Q: The target is a DUF7907 domain-containing protein from Eurotiales, possibly just one domain of it.

Its sequence is: MLFPQLALAFATFAAWSLAAPSEFLLKTTGSNITAHNNLYVEAYHTGAGMADAVLTTVTANAGHFYLNETYLQMDIGQEFSYGFDIGGATNYAAWEFVTINAGQGYPGFELENKSTLTYNSTEFGGWLACDWWHGLPQLFWIVAYEEGTVPFPSTCSEVDLIPAPISS

The starting minibinder, of 78 residues, is: MSEDERIAIKFLYESKPGRNLLKIIKNDNLTPEEIKSYLAVFFKQHGLEEPGDALFKKLKEAGFSPKQILDFLERESQ

Modelled complex:
């Protein structure tokens, strides 16, 4: 009676625990520019072990990401990974490019409330999408300055990055 | 203008990435500040030395329009 139902509940709870960290796509949302929403982060190769973080509508081209501790890494089907590089800010631009390069990348990435990707730095002002020279929008990060920053262009827009299922 | 700065401007006007960026800048009617911002990130991305702030500041103070700034840079790259 009640005991068979409790056993089924435990079985479903065990299945939930088998959903430990898996790979995901990174999808843009929350932009006031419609064309910058529902795009997926793709590693666009620019050289040996180097790629730009571009934003694509084609999910087949999107990177398969996972968190290794606080390193955001991309599965390339090899025994090594590519990692998100969010380089040091400069003093004259309020935004900086993002690359995905061979290696572990930078530490400090977090999935805030398991729903939004953030970077744990006082300089991190959020993610930015800008039209760029590849013919696709590209991913940048906003540099949080207290004063005297050179603003990012008005054709850019702020975005959130959320994990999305690979099979979606 | 230094040799490194000239190389950077030459890359902007002669490379496919540079020409594509210039289309975006021109089509969007960006302000001089926005052009400087775009170029700063573009040159950093390609490991190139941005033309000195003194040059860009002089062009802005002389009242150059966005188009005149771009035309000046193109001439200096040749």

What is the site like?

A: It is rich in aromatics, with Trp95, Phe97 and Phe140 on the target's strands and Tyr92, Trp132 and Trp133 in its loops. All structures and outcomes here come from prediction, not experiment. Each round is compared with the reference, the best design so far.

Q: What does Tyr38Met do in the binder's third helix?

A: Predicted binding is about the same, so the start remains the reference. Methionine gives up a hydrogen bond to the target's Asp131 backbone but still lies against Trp95, Trp132 and Pro153, suggesting that nonpolar contact suffices here.

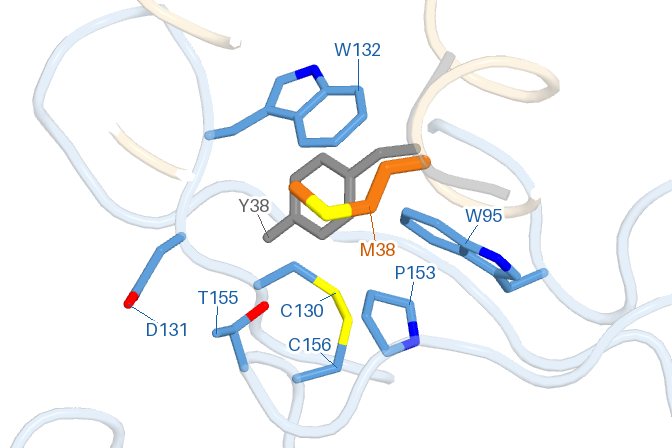
Tyr38Met beside target Trp95, Trp132 and Pro153, with the old side chain gray, the new one orange and target residues blue. These views use one predicted model apiece and draw its polar contacts as dashes; the description keeps to bonds found in a majority of the models.

Q: And Val41Arg, a turn along that helix?

A: A large predicted loss. Valine nestles among the target's Trp95, Trp132 and Phe140, whereas the arginine variant cannot be placed reliably. A long, charged side chain probably suits this aromatic patch poorly.

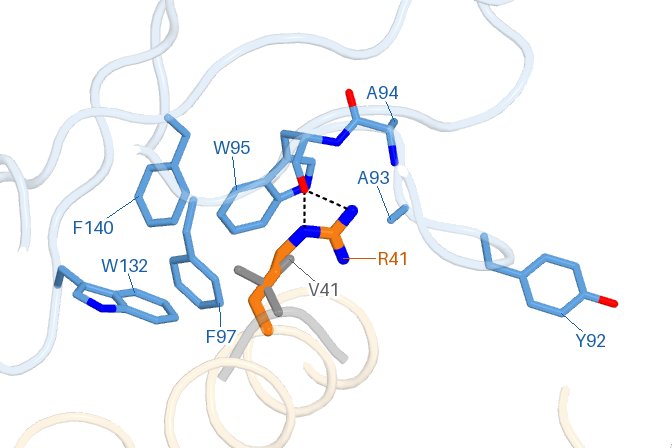
Val41Arg with target Trp95, Trp132 and Phe140.

Q: What about Ile24Ser, in the second helix?

A: By the model, it is less likely to bind. Isoleucine rests on the target's Trp132, and serine loses that contact. Binder Leu21 also leaves Trp132, and binder Asn20 loses its hydrogen bond to the target's Trp133 backbone, so nonpolar bulk here may steady the neighbors.

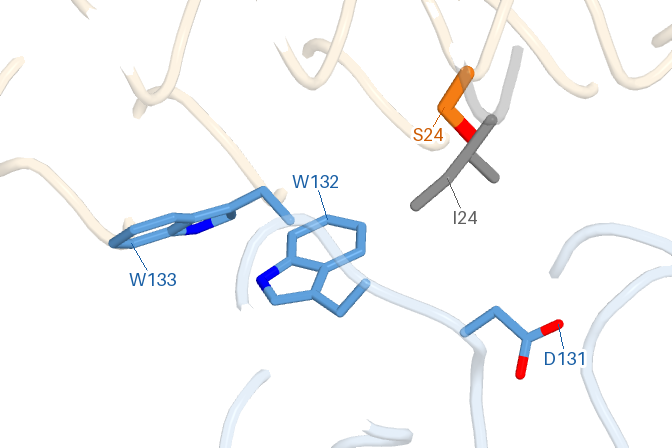
Ile24Ser with target Asp131, Trp132 and Trp133.

Q: How does Asn20Val + Tyr38Trp + Val41Leu fare?

A: It is far less likely to bind, with no dependable modelled arrangement. Valine cannot make Asn20's side-chain hydrogen bond, and the other replacements add bulk near target Trp95 and Trp132. Either could matter, but this round cannot separate them.

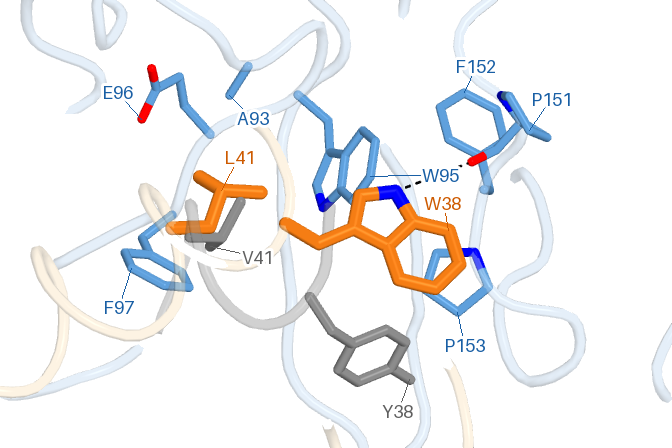
Tyr38Trp and Val41Leu with target Trp95, Phe97 and Pro153.

Q: And Ser37Tyr + Val41Met + Gln45Val?

A: The predicted loss is again large, and the new contacts are uncertain. In the reference, binder Ser37 hydrogen-bonds to target Trp95, and binder Gln45 to target Asp52, Trp132 and Trp133. Removing those polar groups while enlarging positions 37 and 41 may spoil the fit.

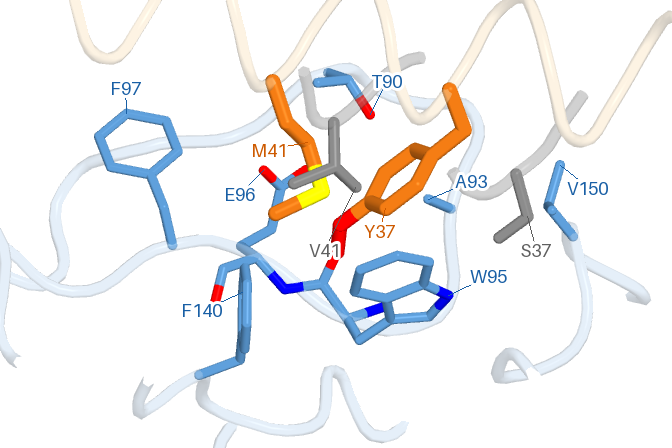
Ser37Tyr and Val41Met with target Trp95, Phe140 and Val150.

Q: What does Gln45Ile do alone?

A: It brings a large predicted loss and leaves the binder's placement unresolved. Isoleucine's branched, nonpolar side chain cannot supply glutamine's hydrogen bonds, which suggests they anchor the third helix.

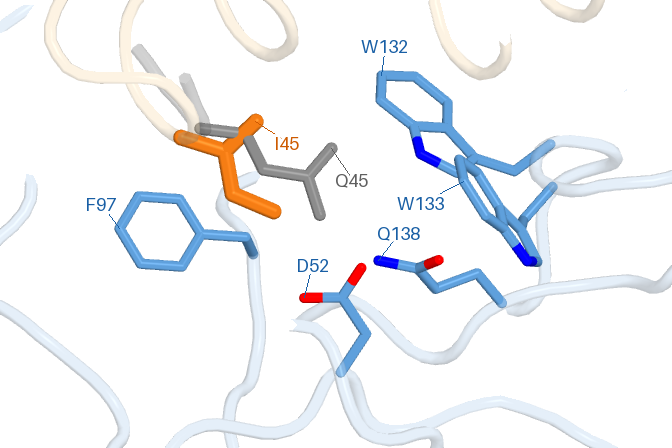
Gln45Ile with target Asp52, Trp132 and Trp133.

Q: What about Asp28Asn, in the loop after the second helix?

A: A predicted gain, and it becomes the reference. Aspartate sits near the target's Asp131, and neutral asparagine probably relieves that repulsion. It keeps the contact with target Thr155, which binder Tyr38 now also meets.

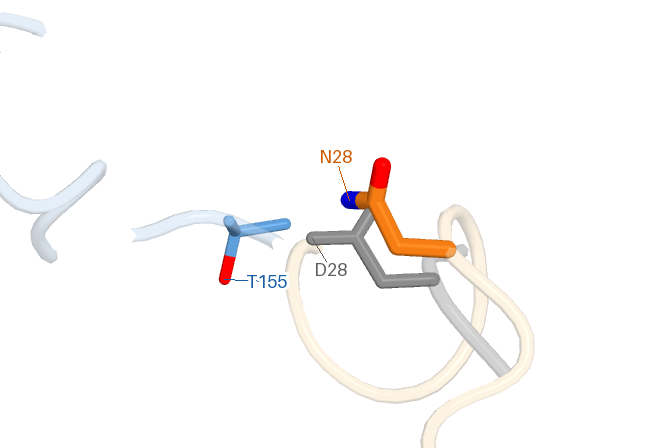
Asp28Asn with target Thr155.

Q: How does Lys16Glu + Tyr38Met + Phe56Val compare?

A: The model makes it more likely to bind, and all three carry forward. Met38 retains the target's Trp95, Trp132 and Pro153 without tyrosine's hydrogen bonds, while binder Gln45 gains one to target Gln138. Positions 16 and 56 make no consistent target contact in this comparison. Tyr38Met alone is neutral, and no single replacement can take the credit.

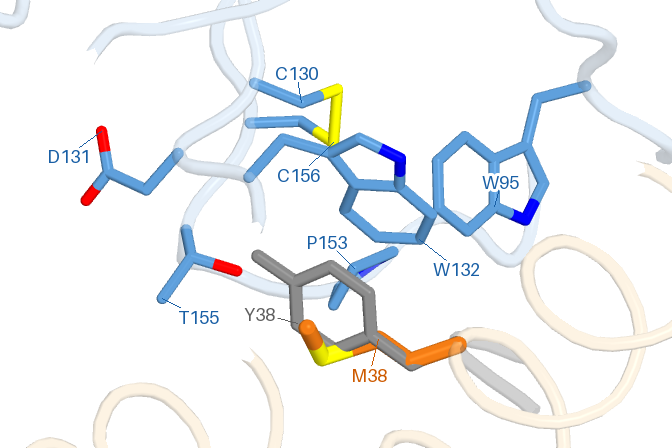
Tyr38Met with target Trp95, Trp132 and Pro153.

Q: And Lys36Leu, in the third helix?

A: A large predicted gain makes this the reference. Neither side chain holds a contact with the target, so the effect appears indirect. Next door, binder Ser37 settles against target Ala93 and Trp95 but loses its bond to the Pro151 backbone, and binder Lys44 gains one to the target's Ala89 backbone. The helix may sit better, though these shifts hardly explain the gain's size.

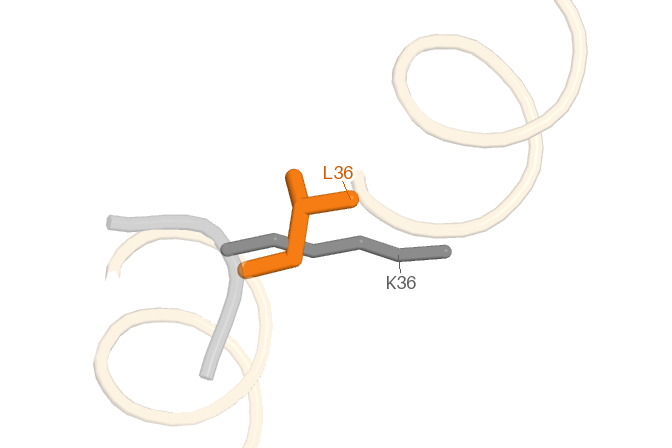
Lys36Leu, with no target residue close enough to draw.

Q: What does Val41Leu do by itself?

A: Predicted binding holds level, and valine stays. Leucine keeps the target's Trp95, Trp132 and Phe140 and also reaches Thr90, Ala93, Glu96 and Phe97, while binder Phe42 loses target Trp132. There seems to be room for it, but no net benefit.

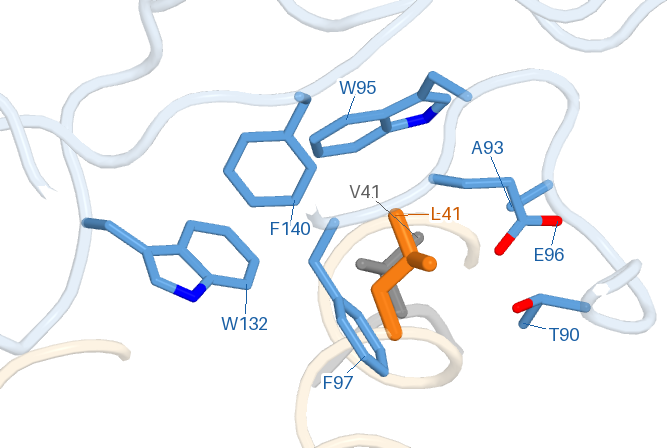
Val41Leu with target Trp95, Phe97, Trp132 and Phe140.

Q: What about Leu21Asn + Ile24Val + Gln45Arg?

A: By the model, it is far less likely to bind. Arg45 forms a salt bridge with target Asp52 and a hydrogen bond to Thr46, but lacks glutamine's bonds to Trp132, Trp133 and Gln138. Asn21 only grazes target Trp132, where leucine sits snugly, while Val24 keeps that contact. A looser hold on the tryptophans may outweigh the salt bridge.

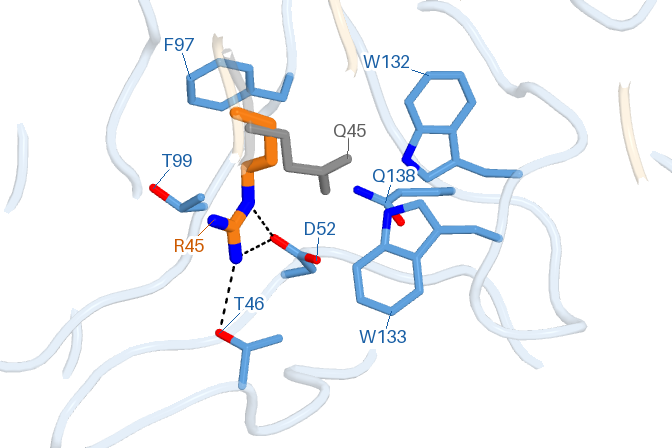
Gln45Arg with target Thr46, Asp52, Trp132 and Trp133.

Q: And Glu33Met, early in the third helix?

A: There is no clear predicted change, so it is not kept. Methionine leans on the target's Val150, which glutamate only brushes, but this contact seems to add little.

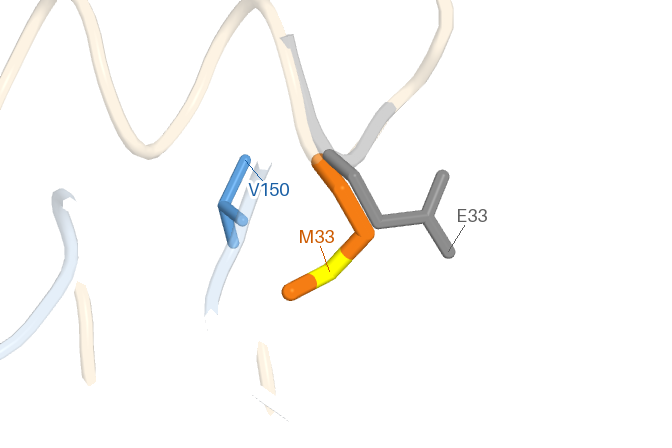
Glu33Met with target Val150.

Q: How does Glu5Gln + Glu34Asp + Gly63Asn do?

A: It is about as likely to bind, by the model, and the reference stands. The shorter Asp34 still meets target Pro153 but loses the hydrogen bond to the Ser154 backbone. Binder positions 5 and 63 lie off the interface.

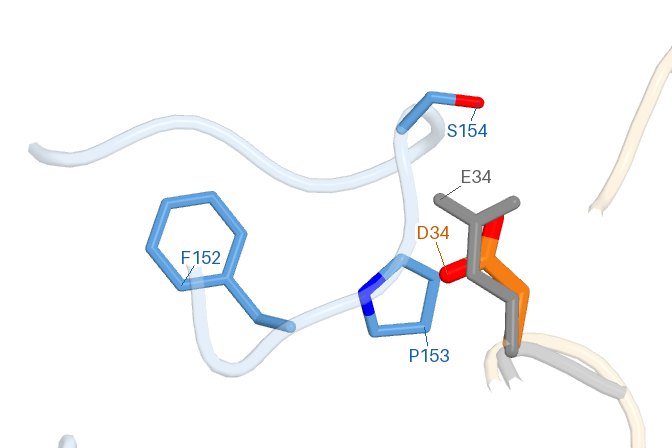
Glu34Asp with target Pro153 and Ser154.

Q: What about Lys57Met, in the fourth helix?

A: The prediction is essentially unchanged, and lysine stays. Both side chains merely skim the target's Tyr92.

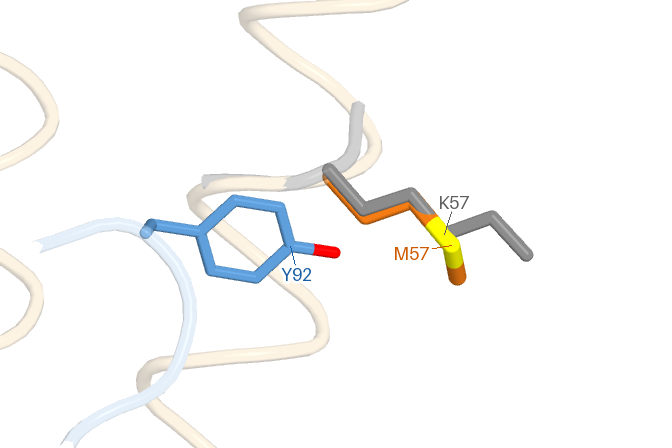
Lys57Met with target Tyr92.

Q: And Glu34Asp + Ser37Ala + Gly63Asn?

A: Neither gain nor loss is predicted, so the reference holds. Ala37 stays against target Ala93 and Trp95 without serine's hydrogen bond, and Asp34 again drops the bond to target Ser154. Both bonds appear dispensable here.

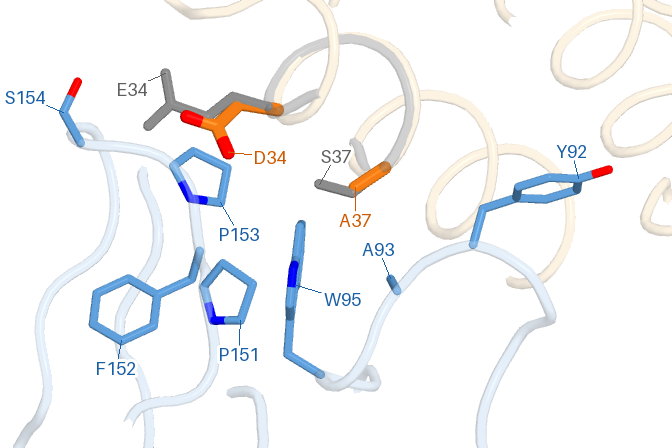
Ser37Ala and Glu34Asp with target Ala93, Trp95 and Pro153.

Q: What comes of Pro17Asp + Asn28Glu + Met38Arg?

A: A large predicted loss. Glu28 and Arg38 both add hydrogen bonds to target Thr155, but binder Gln45 loses its bond to target Gln138. The new charges may be costly: Asp17 lies on the target's Trp133, Arg38 sits among its Trp95, Trp132 and Pro153, and Glu28 returns an acid to the region of its Asp131. Their separate shares are unknown.

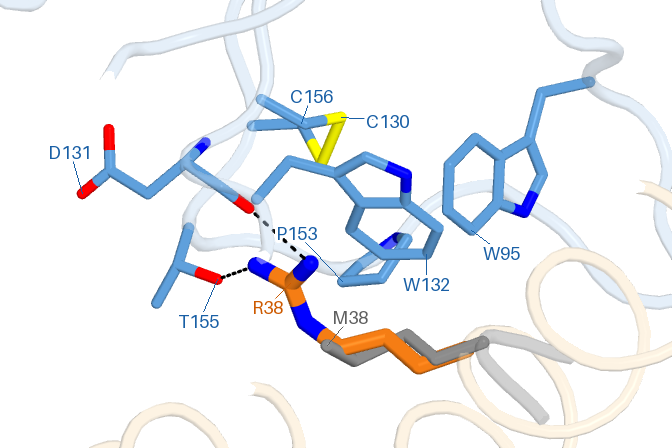
Met38Arg with target Trp95, Asp131, Trp132 and Thr155.

Q: How about Glu34Gln + Met38Tyr + Asp53Glu?

A: The model finds it less likely to bind. Tyr38 regains its hydrogen bonds, but Glu53 loses aspartate's bond to target Asn91 and its contact with Tyr92. Gln34 lacks the bond to target Ser154, and binder Ser37 fits less closely against target Ala93 and Trp95. Position 53 is a plausible cause, though no round isolates it.

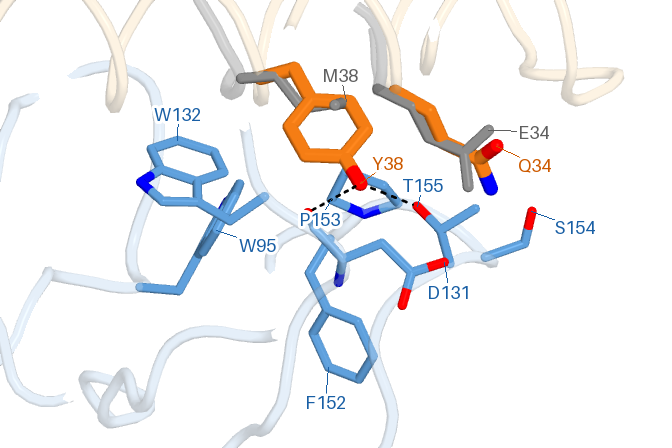
Met38Tyr and Glu34Gln with target Trp95, Asp131, Pro153 and Ser154.

Q: And Glu33Ala?

A: Predicted binding stays about the same, as does alanine's glancing contact with target Val150 compared with glutamate's. The reference is retained. With methionine also neutral, this position seems tolerant.

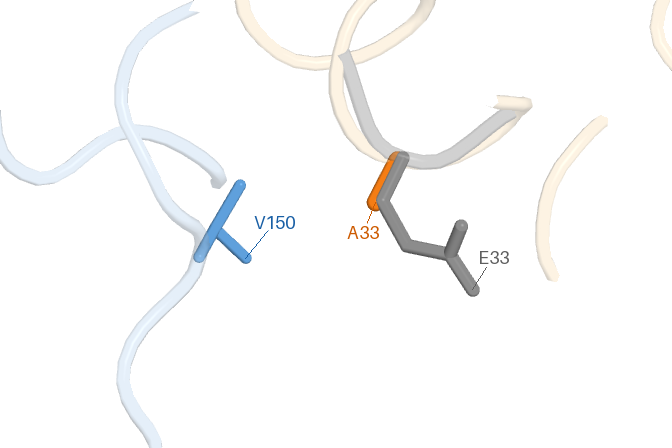
Glu33Ala with target Val150.

Q: Which design is best overall?

A: The one carrying Lys16Glu + Asp28Asn + Lys36Leu + Tyr38Met + Phe56Val. By the model, it is far more likely to bind than the start, and its interface is predicted with confidence.

Its sequence is: MSEDERIAIKFLYESEPGRNLLKIIKNNNLTPEEILSMLAVFFKQHGLEEPGDALVKKLKEAGFSPKQILDFLERESQ

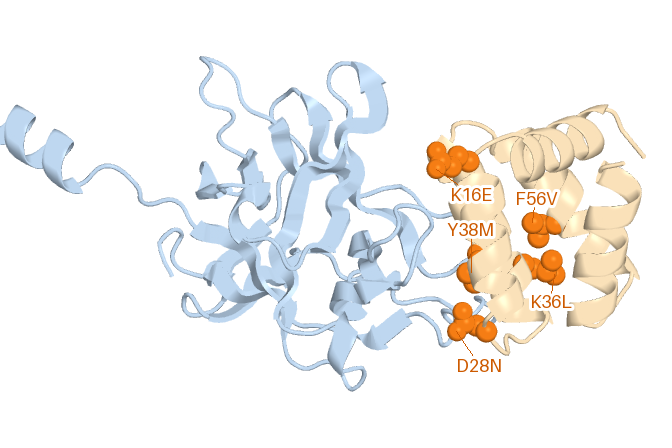
The final complex, with the target pale blue, the binder pale orange and side chains that differ from the start as orange spheres.

Q: What does this target want from a binder?

A: The predictions favor a nonpolar face over the target's Trp95, Trp132 and Trp133, supplied by binder Pro17, Leu21, Ile24, Met38, Val41 and Phe42. Methionine or tyrosine can serve at 38, and valine or leucine at 41. They also favor glutamine at 45 for its hydrogen bonds, neutral asparagine at 28, and leucine at 36, outside the direct contacts. Around this core, binder Lys44 pairs with target Glu96, while binder Asp53, Val56 and Lys60 meet target Tyr92 in the final model, though the value of these contacts is not isolated.

Binder positions 33 and 57 tolerate the replacements tried, and 34 and 37 accept smaller side chains. The predictions argue against arginine at 41, serine at 24, an acid at 28 and giving up Gln45, and they do not reliably reward extra contacts.